# Designing an antibody against a DUF4429 domain-containing protein

The target is a DUF4429 domain-containing protein: MAEVIAAQGRNGHVSFDGKTVTITREGFAARISHGRGEKSIPLRQIAAVQMKPVSLMTTGFIQFTVPGEISSKTQKGGRGLDAAADENAVLFLKKQEPEFIALGAAIKSALAEL

The starting antibody Fv, numbered sequentially along each chain, is: VH: QVQLQESGAELVRPGASVKLSCKASGYSITDAFMNWVKQRPGQGLEWIGNIVPEEDTLNYNQKFKDKATLTVDKSSNTAYIQLSSPTSEDSAVYYCTRSVDILIYWGQGTTLTVSA VL: DIQLTQSPALMSASPGEKVTMTCSASSSVSYMYWYQQKPRSSPKPWIYLASNLVSGVPARFSGSGSGTSYSLTISSMEAEDAATYYCQQLSSSSSTFGGGTKLELK

A model of the two together, with the target as the first chain:
Amino acid sequence: MAEVIAAQGRNGHVSFDGKTVTITREGFAARISHGRGEKSIPLRQIAAVQMKPVSLMTTGFIQFTVPGEISSKTQKGGRGLDAAADENAVLFLKKQEPEFIALGAAIKSALAEL
Amino acid sequence: QVQLQESGAELVRPGASVKLSCKASGYSITDAFMNWVKQRPGQGLEWIGNIVPEEDTLNYNQKFKDKATLTVDKSSNTAYIQLSSPTSEDSAVYYCTRSVDILIYWGQGTTLTVSA
Amino acid sequence: DIQLTQSPALMSASPGEKVTMTCSASSSVSYMYWYQQKPRSSPKPWIYLASNLVSGVPARFSGSGSGTSYSLTISSMEAEDAATYYCQQLSSSSSTFGGGTKLELK
């Protein structure tokens, strides 16, 4: 039964086990923007989950707001690479989007039950 | 750091096919959405189409489907637009643009003039 | 396709005046962008996702709106703000631009 739900994006992999969101950076595109690594965000530390759908000219992304982190979220000042450099965000393409929609819904549902 | 250098201004006669280029530096065009936009003198902007090399997809505004052919050359990191059978209505500034997640970077534009 | 109507097509403002221009869509849009364009220059990204200022854009600019109704506001006109402003909608299947609002210094 799903102890883990996951989605593979363009620059990272995101999994959710019901308590922790884990972002893994190992693919070629992920190494360019973030280097290798893994970041775990406990559900209780997530203040918001933002989902931007794929558009004709842009990737989609999922982004986790963690209060107290500087998080390069001043990236909303935007060079087209701002979410790509955000350690709490993962970009996705059209073919990857369904997994992220499901993942986002699961995380949002879990947040609502806190 | 991200730069888009478009080819120089062109003056062509009607019917003489023309190909405009957009050379990218500071990133690989395979990592982005590459678009073309038309701006006629004294008029607004029109999206022509794009190439999404990572997904091997081409998308065209239906208005331009029989006019424009978009290609990329990955080895030279260059995007192209070819305009078939140009007429005076094709006289415009043509912009290439690059986008990834949010913002859209614009080249400087290429002025195409099709003589009467 | 979604049509964008910018109003007014042409307007003037004196230094210090508040400026508001609108972009109306024929149906609900997903994303709204704004661009500033000066003569002989390419359009410059100005506002993204309806309300976020691009880095370097003066704080006197703001954007708002949702659905079919969007606006760009300059709280206090400056001479350098004279330009043509375009809105752009972006969806999964289309992108269109408004006809522009030319803002002149009075």

All structures and binding outcomes here are model predictions, not experimental findings.

## The heavy-chain loops and light CDR3

What happens with heavy Phe33Asn, Asn35Asp and Val100Ile plus light Ser91Val? Heavy Phe33 lies against the target's Leu56–Thr59 loop and Leu93, and heavy Asn35 touches Met57. Heavy Val100 and light Ser91 hydrogen-bond through their backbones to target Thr59 and Leu56, respectively. The mutant ranks far worse than the starting design, which remains the reference, the best so far. No reliable binding pose emerges. Losing the ring and placing a charge beside methionine are plausible causes, but no swap is isolated.

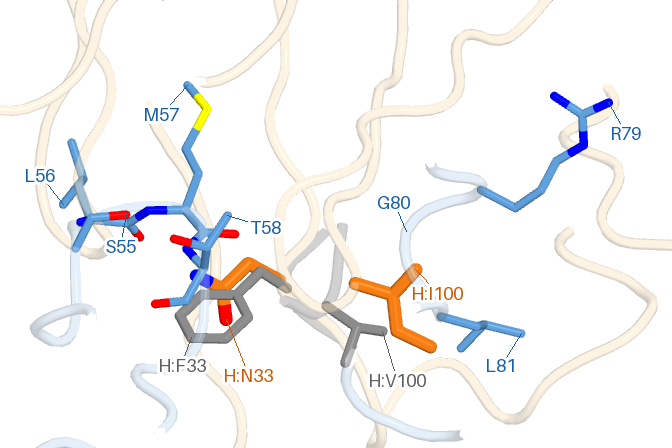
Heavy Phe33Asn and Val100Ile are laid onto the earlier pose near target Leu56 and Met57, with old side chains gray, new ones orange and target residues blue. These views use one predicted model apiece and draw its polar contacts as dashes; the text follows the consensus of the predictions, so the two can differ.

How about heavy Phe33Glu, Glu54Gly, Asp101Thr and Leu103Gln? Besides Phe33's contacts, heavy Glu54 forms a salt bridge with target Arg10, heavy Asp101 hydrogen-bonds to target Lys52, Ala83 and Ala84, and heavy Leu103 has no lasting contact. This too ranks far worse. The model cannot place it with confidence, perhaps because hydrophobic packing and charge pairing are removed together.

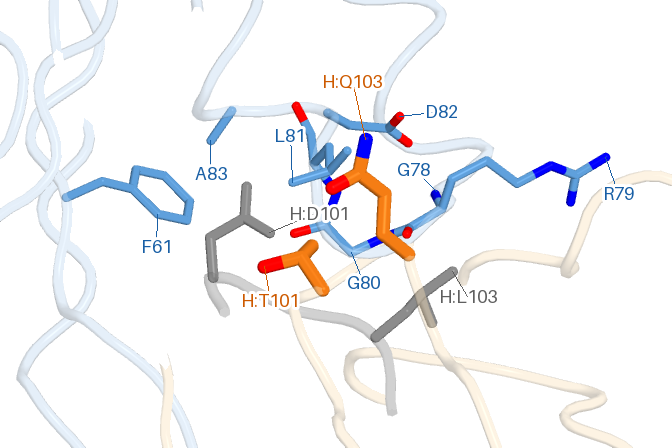
Heavy Asp101Thr and Leu103Gln are laid onto the earlier pose near target Phe61, Asp82 and Ala83.

What does light Leu90Ser do alone? The leucine rests against target Ser55 and Met57. The mutant ranks better and becomes the reference. Serine keeps the Met57 contact and hydrogen-bonds to Ser55, while heavy Asn35 gains a bond to the target's Leu56 backbone and heavy Ser99 loses its bond to Met57. A smaller, polar side chain may let this target loop settle more comfortably.

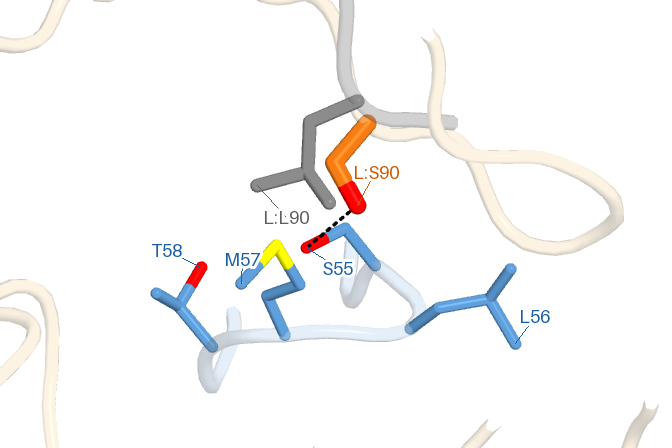
Light Leu90Ser is shown beside target Ser55, Leu56 and Met57.

What follows from heavy Ser99Gly and Ile102Ser with light Ser91Asp and Ser93Gly? Heavy Ser99 touches target Thr58, and heavy Ile102 meets target Lys52 and Phe61. Light Ser91 bonds to target Leu56, which light Ser93 only grazes. The combination ranks far worse, with no dependable pose. Added glycines may loosen the loops, and serine offers Phe61 little hydrophobic surface.

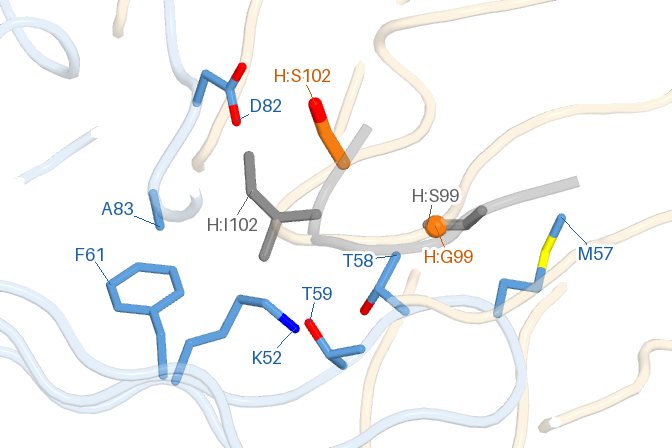
Heavy Ile102Ser and Ser99Gly appear near target Lys52, Thr58 and Phe61.

And heavy Ile102Val, at that same contact with target Lys52 and Phe61? It ranks about level with the reference, so isoleucine stays. Valine gives up Lys52 but keeps Phe61, suggesting that a shorter branched hydrophobe suffices.

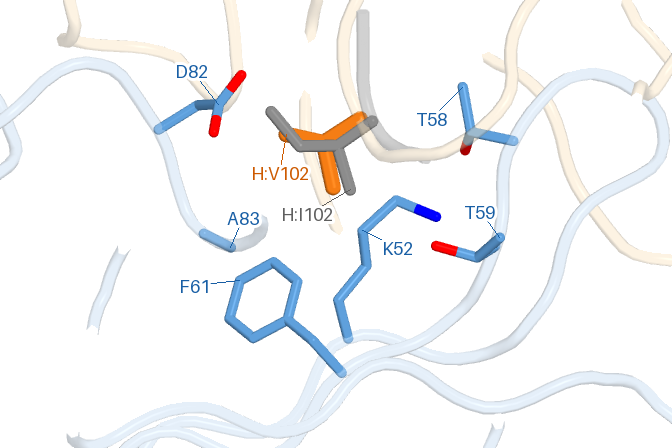
Heavy Ile102Val is shown near target Lys52 and Phe61.

## The light-chain loops and their heavy-chain partners

Does light Ser55Leu, at a CDR2 position that brushes target Leu81, change the ranking? It makes little difference and is not kept. Leucine only skims target Arg79 and Gly80, probably too lightly to add useful packing.

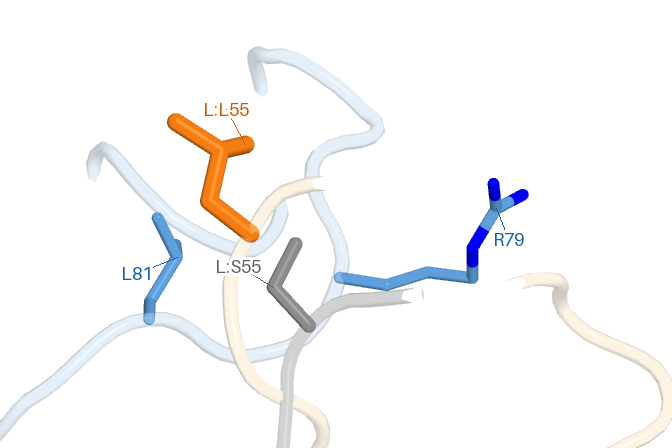
Light Ser55Leu is shown near target Arg79 and Leu81.

What comes of heavy Asp31Glu, Phe33Tyr and Val100Thr with light Ser91Tyr? In the reference, the backbones of heavy Asp31 and Val100 bond to target Arg10. Heavy Phe33 covers target Val54, Met57–Thr59 and Leu93, and light Ser91 bonds to target Leu56. This mutant ranks better, and all four swaps carry forward. The new heavy residues keep the old contacts. Light Tyr91 trades its backbone bond for a hydrogen bond to target Lys52 and packing against Pro53 and Ser55. Light CDR2 also gains contacts with target Arg79–Leu81, though light Ser90 loses its bond to Ser55. The broader light-chain contact may explain the gain, but this mutant cannot apportion credit.

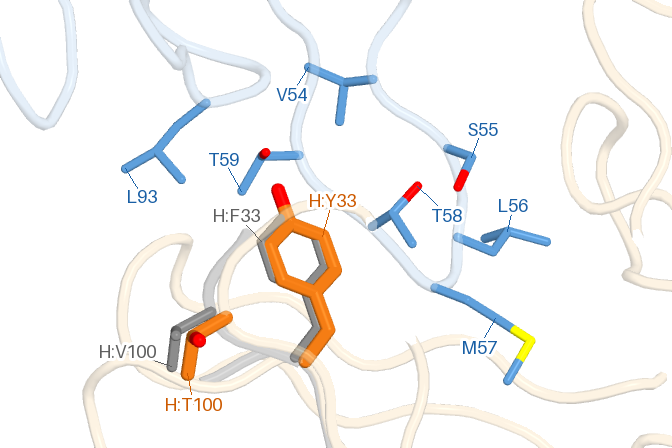
Heavy Phe33Tyr and Val100Thr are shown with the target's Val54–Thr59 loop and Leu93.

Where do heavy Ser28Asp, Ser99Val and Ile102Gly with light Tyr91Ser lead? Heavy Ser28 has no steady partner, heavy Ser99 grazes target Met57 and Thr58, and heavy Ile102 meets target Lys52 and Phe61. Light Tyr91 engages target Lys52, Pro53 and Ser55. The result ranks far worse and has no trustworthy pose. Stripping two large side chains from around Lys52 is a likely contributor.

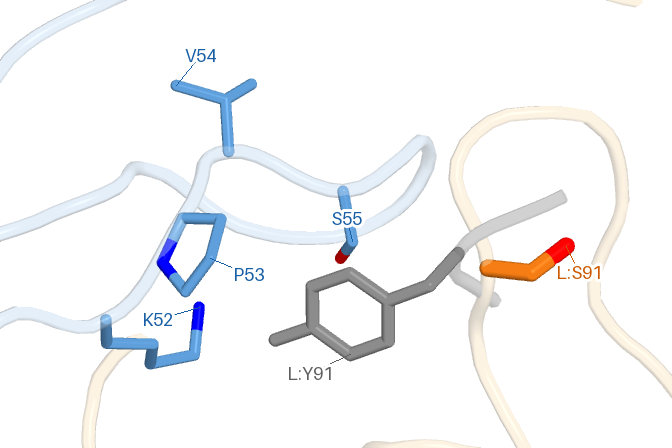
Light Tyr91Ser, one of the four swaps, is shown beside target Lys52–Ser55.

What if light Tyr91Ser is the only swap, at the same contacts with target Lys52, Pro53 and Ser55? It ranks worse, so tyrosine stays. Serine recovers the backbone bond to target Leu56, but the ring's contacts disappear and light Leu53 leaves target Arg79. This isolates a contribution from Tyr91, probably through its reach along the target's surface.

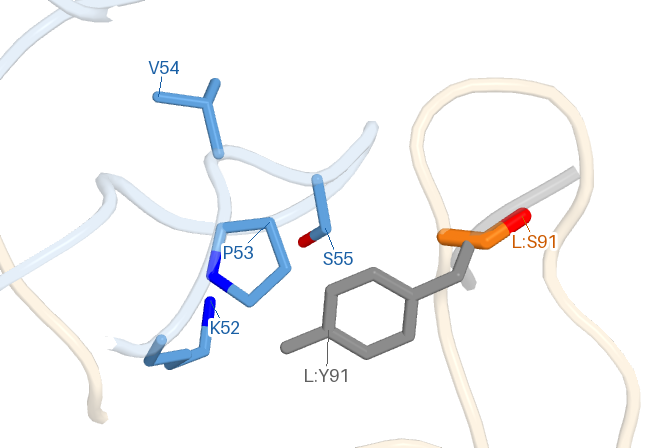
Light Tyr91Ser is shown beside target Lys52, Pro53 and Ser55.

## Around target Arg10 and Met57

How do heavy Ala32Arg and Asn35Gly fare? Heavy Ala32 lies at the edge of target Arg10, while heavy Asn35 bonds to the target's Leu56 backbone and touches Met57. The pair ranks far worse. Arginine brings positive charge close to Arg10, glycine makes no lasting contact, and heavy Tyr33 slips off target Val54 and Leu93. Repulsion and a lost anchor could each be responsible.

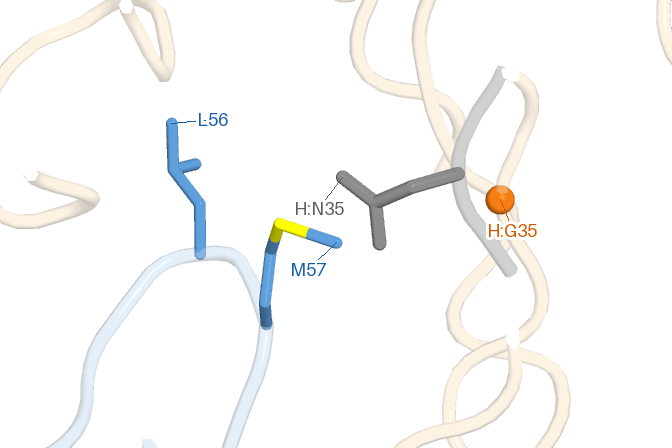
Heavy Asn35Gly is shown beside target Leu56 and Met57.

What about heavy Pro53Leu, at a CDR2 position with no stable target contact? The ranking is essentially unchanged, and proline stays. Leucine finds no partner either, which likely explains the tolerance, although heavy Tyr33 picks up target Leu56.

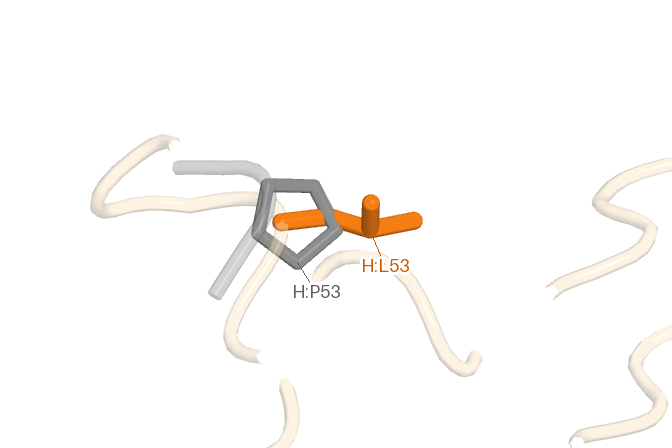
Heavy Pro53Leu is shown, with no target residue close enough to draw.

What results from heavy Thr97Arg with light Ser51Thr, Ser90Gly and Ser94Pro? Heavy Thr97 and light Ser90 both touch target Met57, and Ser90's backbone bonds to target Leu56. Light Ser51 and Ser94 are in faint contact with target Arg79 and Leu56, respectively. The mutant ranks far worse, and its placement is uncertain. Arginine may crowd Met57, while glycine and proline may reshape light CDR3.

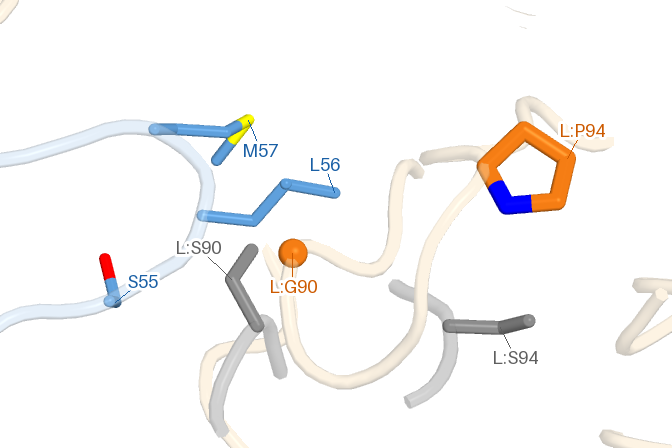
Light Ser90Gly and Ser94Pro appear near target Ser55, Leu56 and Met57.

How does the interface respond to heavy Thr100Glu and Ile104His? Heavy Thr100's backbone bonds to target Arg10, and heavy Ile104 rests on target Met57 and Thr58. These swaps rank far worse. The pose shifts: Glu100 bonds to the target's Thr59 backbone and meets Gly80 and Leu81, while His104 bonds to target Arg79 and touches Leu81. Heavy Asn35 and Thr97 lose Met57, so the new contacts apparently cannot replace the packing around that methionine.

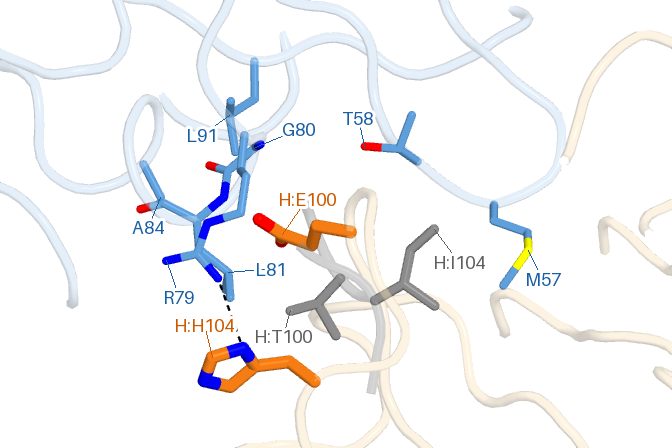
Heavy Thr100Glu and Ile104His are shown with target Met57, Thr58 and Arg79–Leu81.

## The light-chain face and heavy CDR2 and CDR3

What is the effect of light Ser30Pro and Asn52Asp? Light Ser30 touches target Pro53, and light Asn52 lies against target Gly80 and bonds to Leu81's backbone. The mutant ranks better and takes over as the reference. Both positions keep their contacts, and Asp52 adds a salt bridge to Lys73 on a target helix. Light Tyr31 also gains a bond to the target's Met51 backbone. The charge pair is an appealing explanation, but proline may help by stiffening CDR1, and neither swap is tested alone.

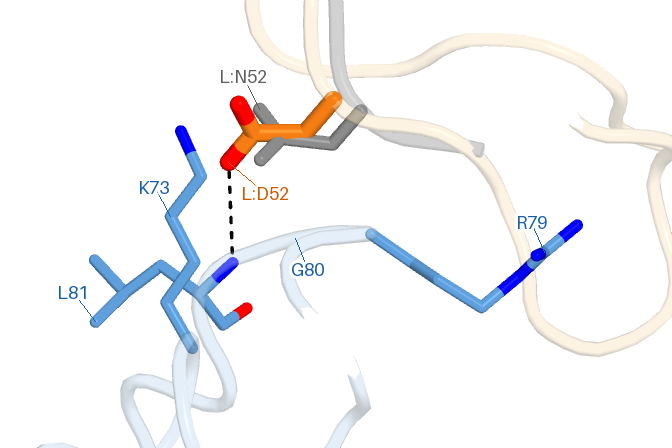
Light Asn52Asp is shown with target Lys73, Gly80 and Leu81.

How do heavy Glu54Ser and light Tyr91Gly compare? Heavy Glu54 pairs with target Arg10 and touches Leu93, while light Tyr91 engages target Lys52, Pro53 and Ser55. Together they rank far worse. Ser54 merely brushes target Leu93 and Lys95, and Gly91 makes only a backbone bond to target Leu56. The drop exceeds that for Tyr91Ser, hinting that the salt bridge matters too, though glycine's flexibility could also contribute.

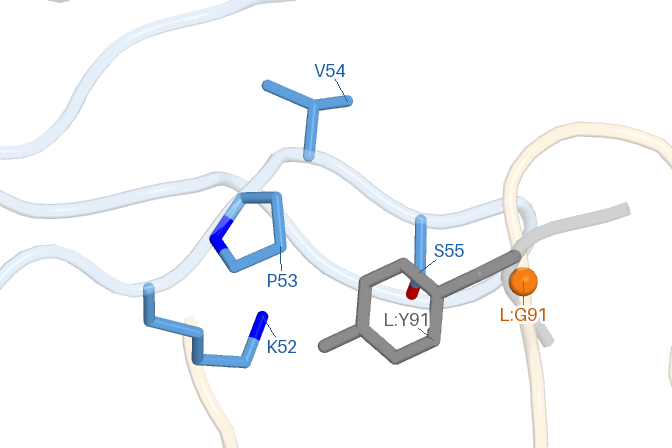
Light Tyr91Gly is shown beside target Lys52–Ser55.

What happens with heavy Ile102Thr and light Val54Ile, Ser90Thr and Tyr91Phe? Heavy Ile102 now meets target Lys52, Phe61 and Ala83, and light Val54 grazes target Arg79. Light Ser90 holds target Leu56 and Met57, and light Tyr91 bonds to target Lys52. The mutant ranks worse and is set aside. Thr102 retains only Phe61, Ile54 has no steady contact, and Thr90 adds a bond to target Ser55. Phe91 keeps the ring packing but cannot hydrogen-bond to Lys52. The missing hydroxyl or the more polar residue at heavy 102 may be the cost.

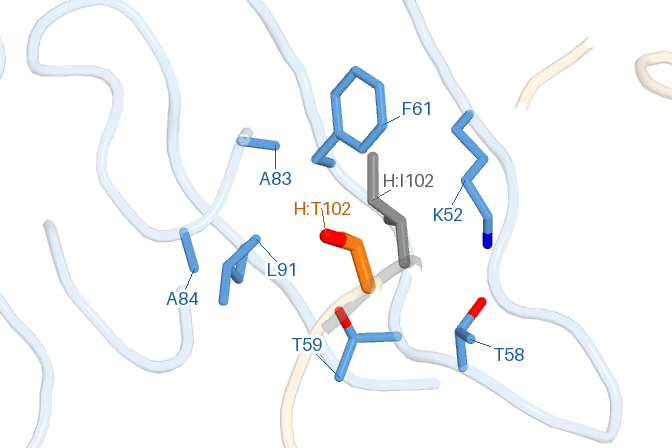
Heavy Ile102Thr is shown near target Lys52, Phe61 and Ala83.

## What the target wants

The best design carries heavy Asp31Glu, Phe33Tyr and Val100Thr with light Ser30Pro, Asn52Asp, Leu90Ser and Ser91Tyr. It ranks far better than the start, and its interface is predicted with confidence.

Its sequence is: VH: QVQLQESGAELVRPGASVKLSCKASGYSITEAYMNWVKQRPGQGLEWIGNIVPEEDTLNYNQKFKDKATLTVDKSSNTAYIQLSSPTSEDSAVYYCTRSTDILIYWGQGTTLTVSA VL: DIQLTQSPALMSASPGEKVTMTCSASSSVPYMYWYQQKPRSSPKPWIYLASDLVSGVPARFSGSGSGTSYSLTISSMEAEDAATYYCQQSYSSSSTFGGGTKLELK

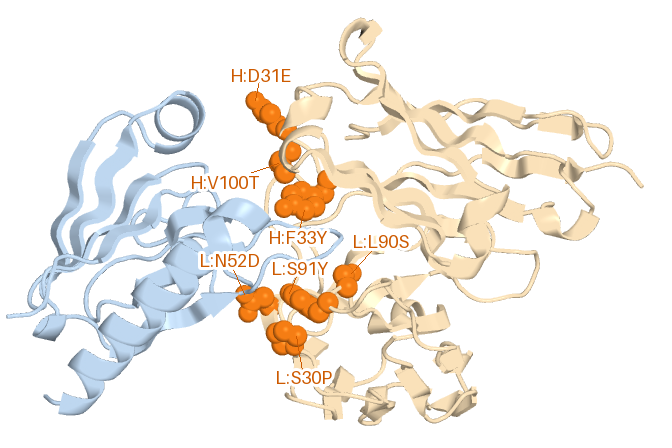
The final complex shows the target in pale blue and the binder in pale orange, with side chains that differ from the start as orange spheres.

The predictions favor a close fit around the target's Pro53–Thr59 loop, especially Leu56 and Met57. That means an aromatic ring at heavy 33, asparagine at heavy 35, compact uncharged residues at heavy 97 and 104, and serine over leucine at light 90. Tyrosine at light 91 reaches target Lys52, while isoleucine or valine at heavy 102 covers target Phe61. Acidic residues at heavy 54 and light 52 complement target Arg10 and Lys73.

The clearest evidence concerns light 90 and 91, where single swaps change the ranking; the other preferences rest largely on contacts and combined swaps. The predictions argue against removing the interface's rings, replacing contact residues with glycine, putting charge beside target Met57 or bringing positive charge near target Arg10. Leucine at the peripheral heavy 53 or light 55 offers no predicted gain.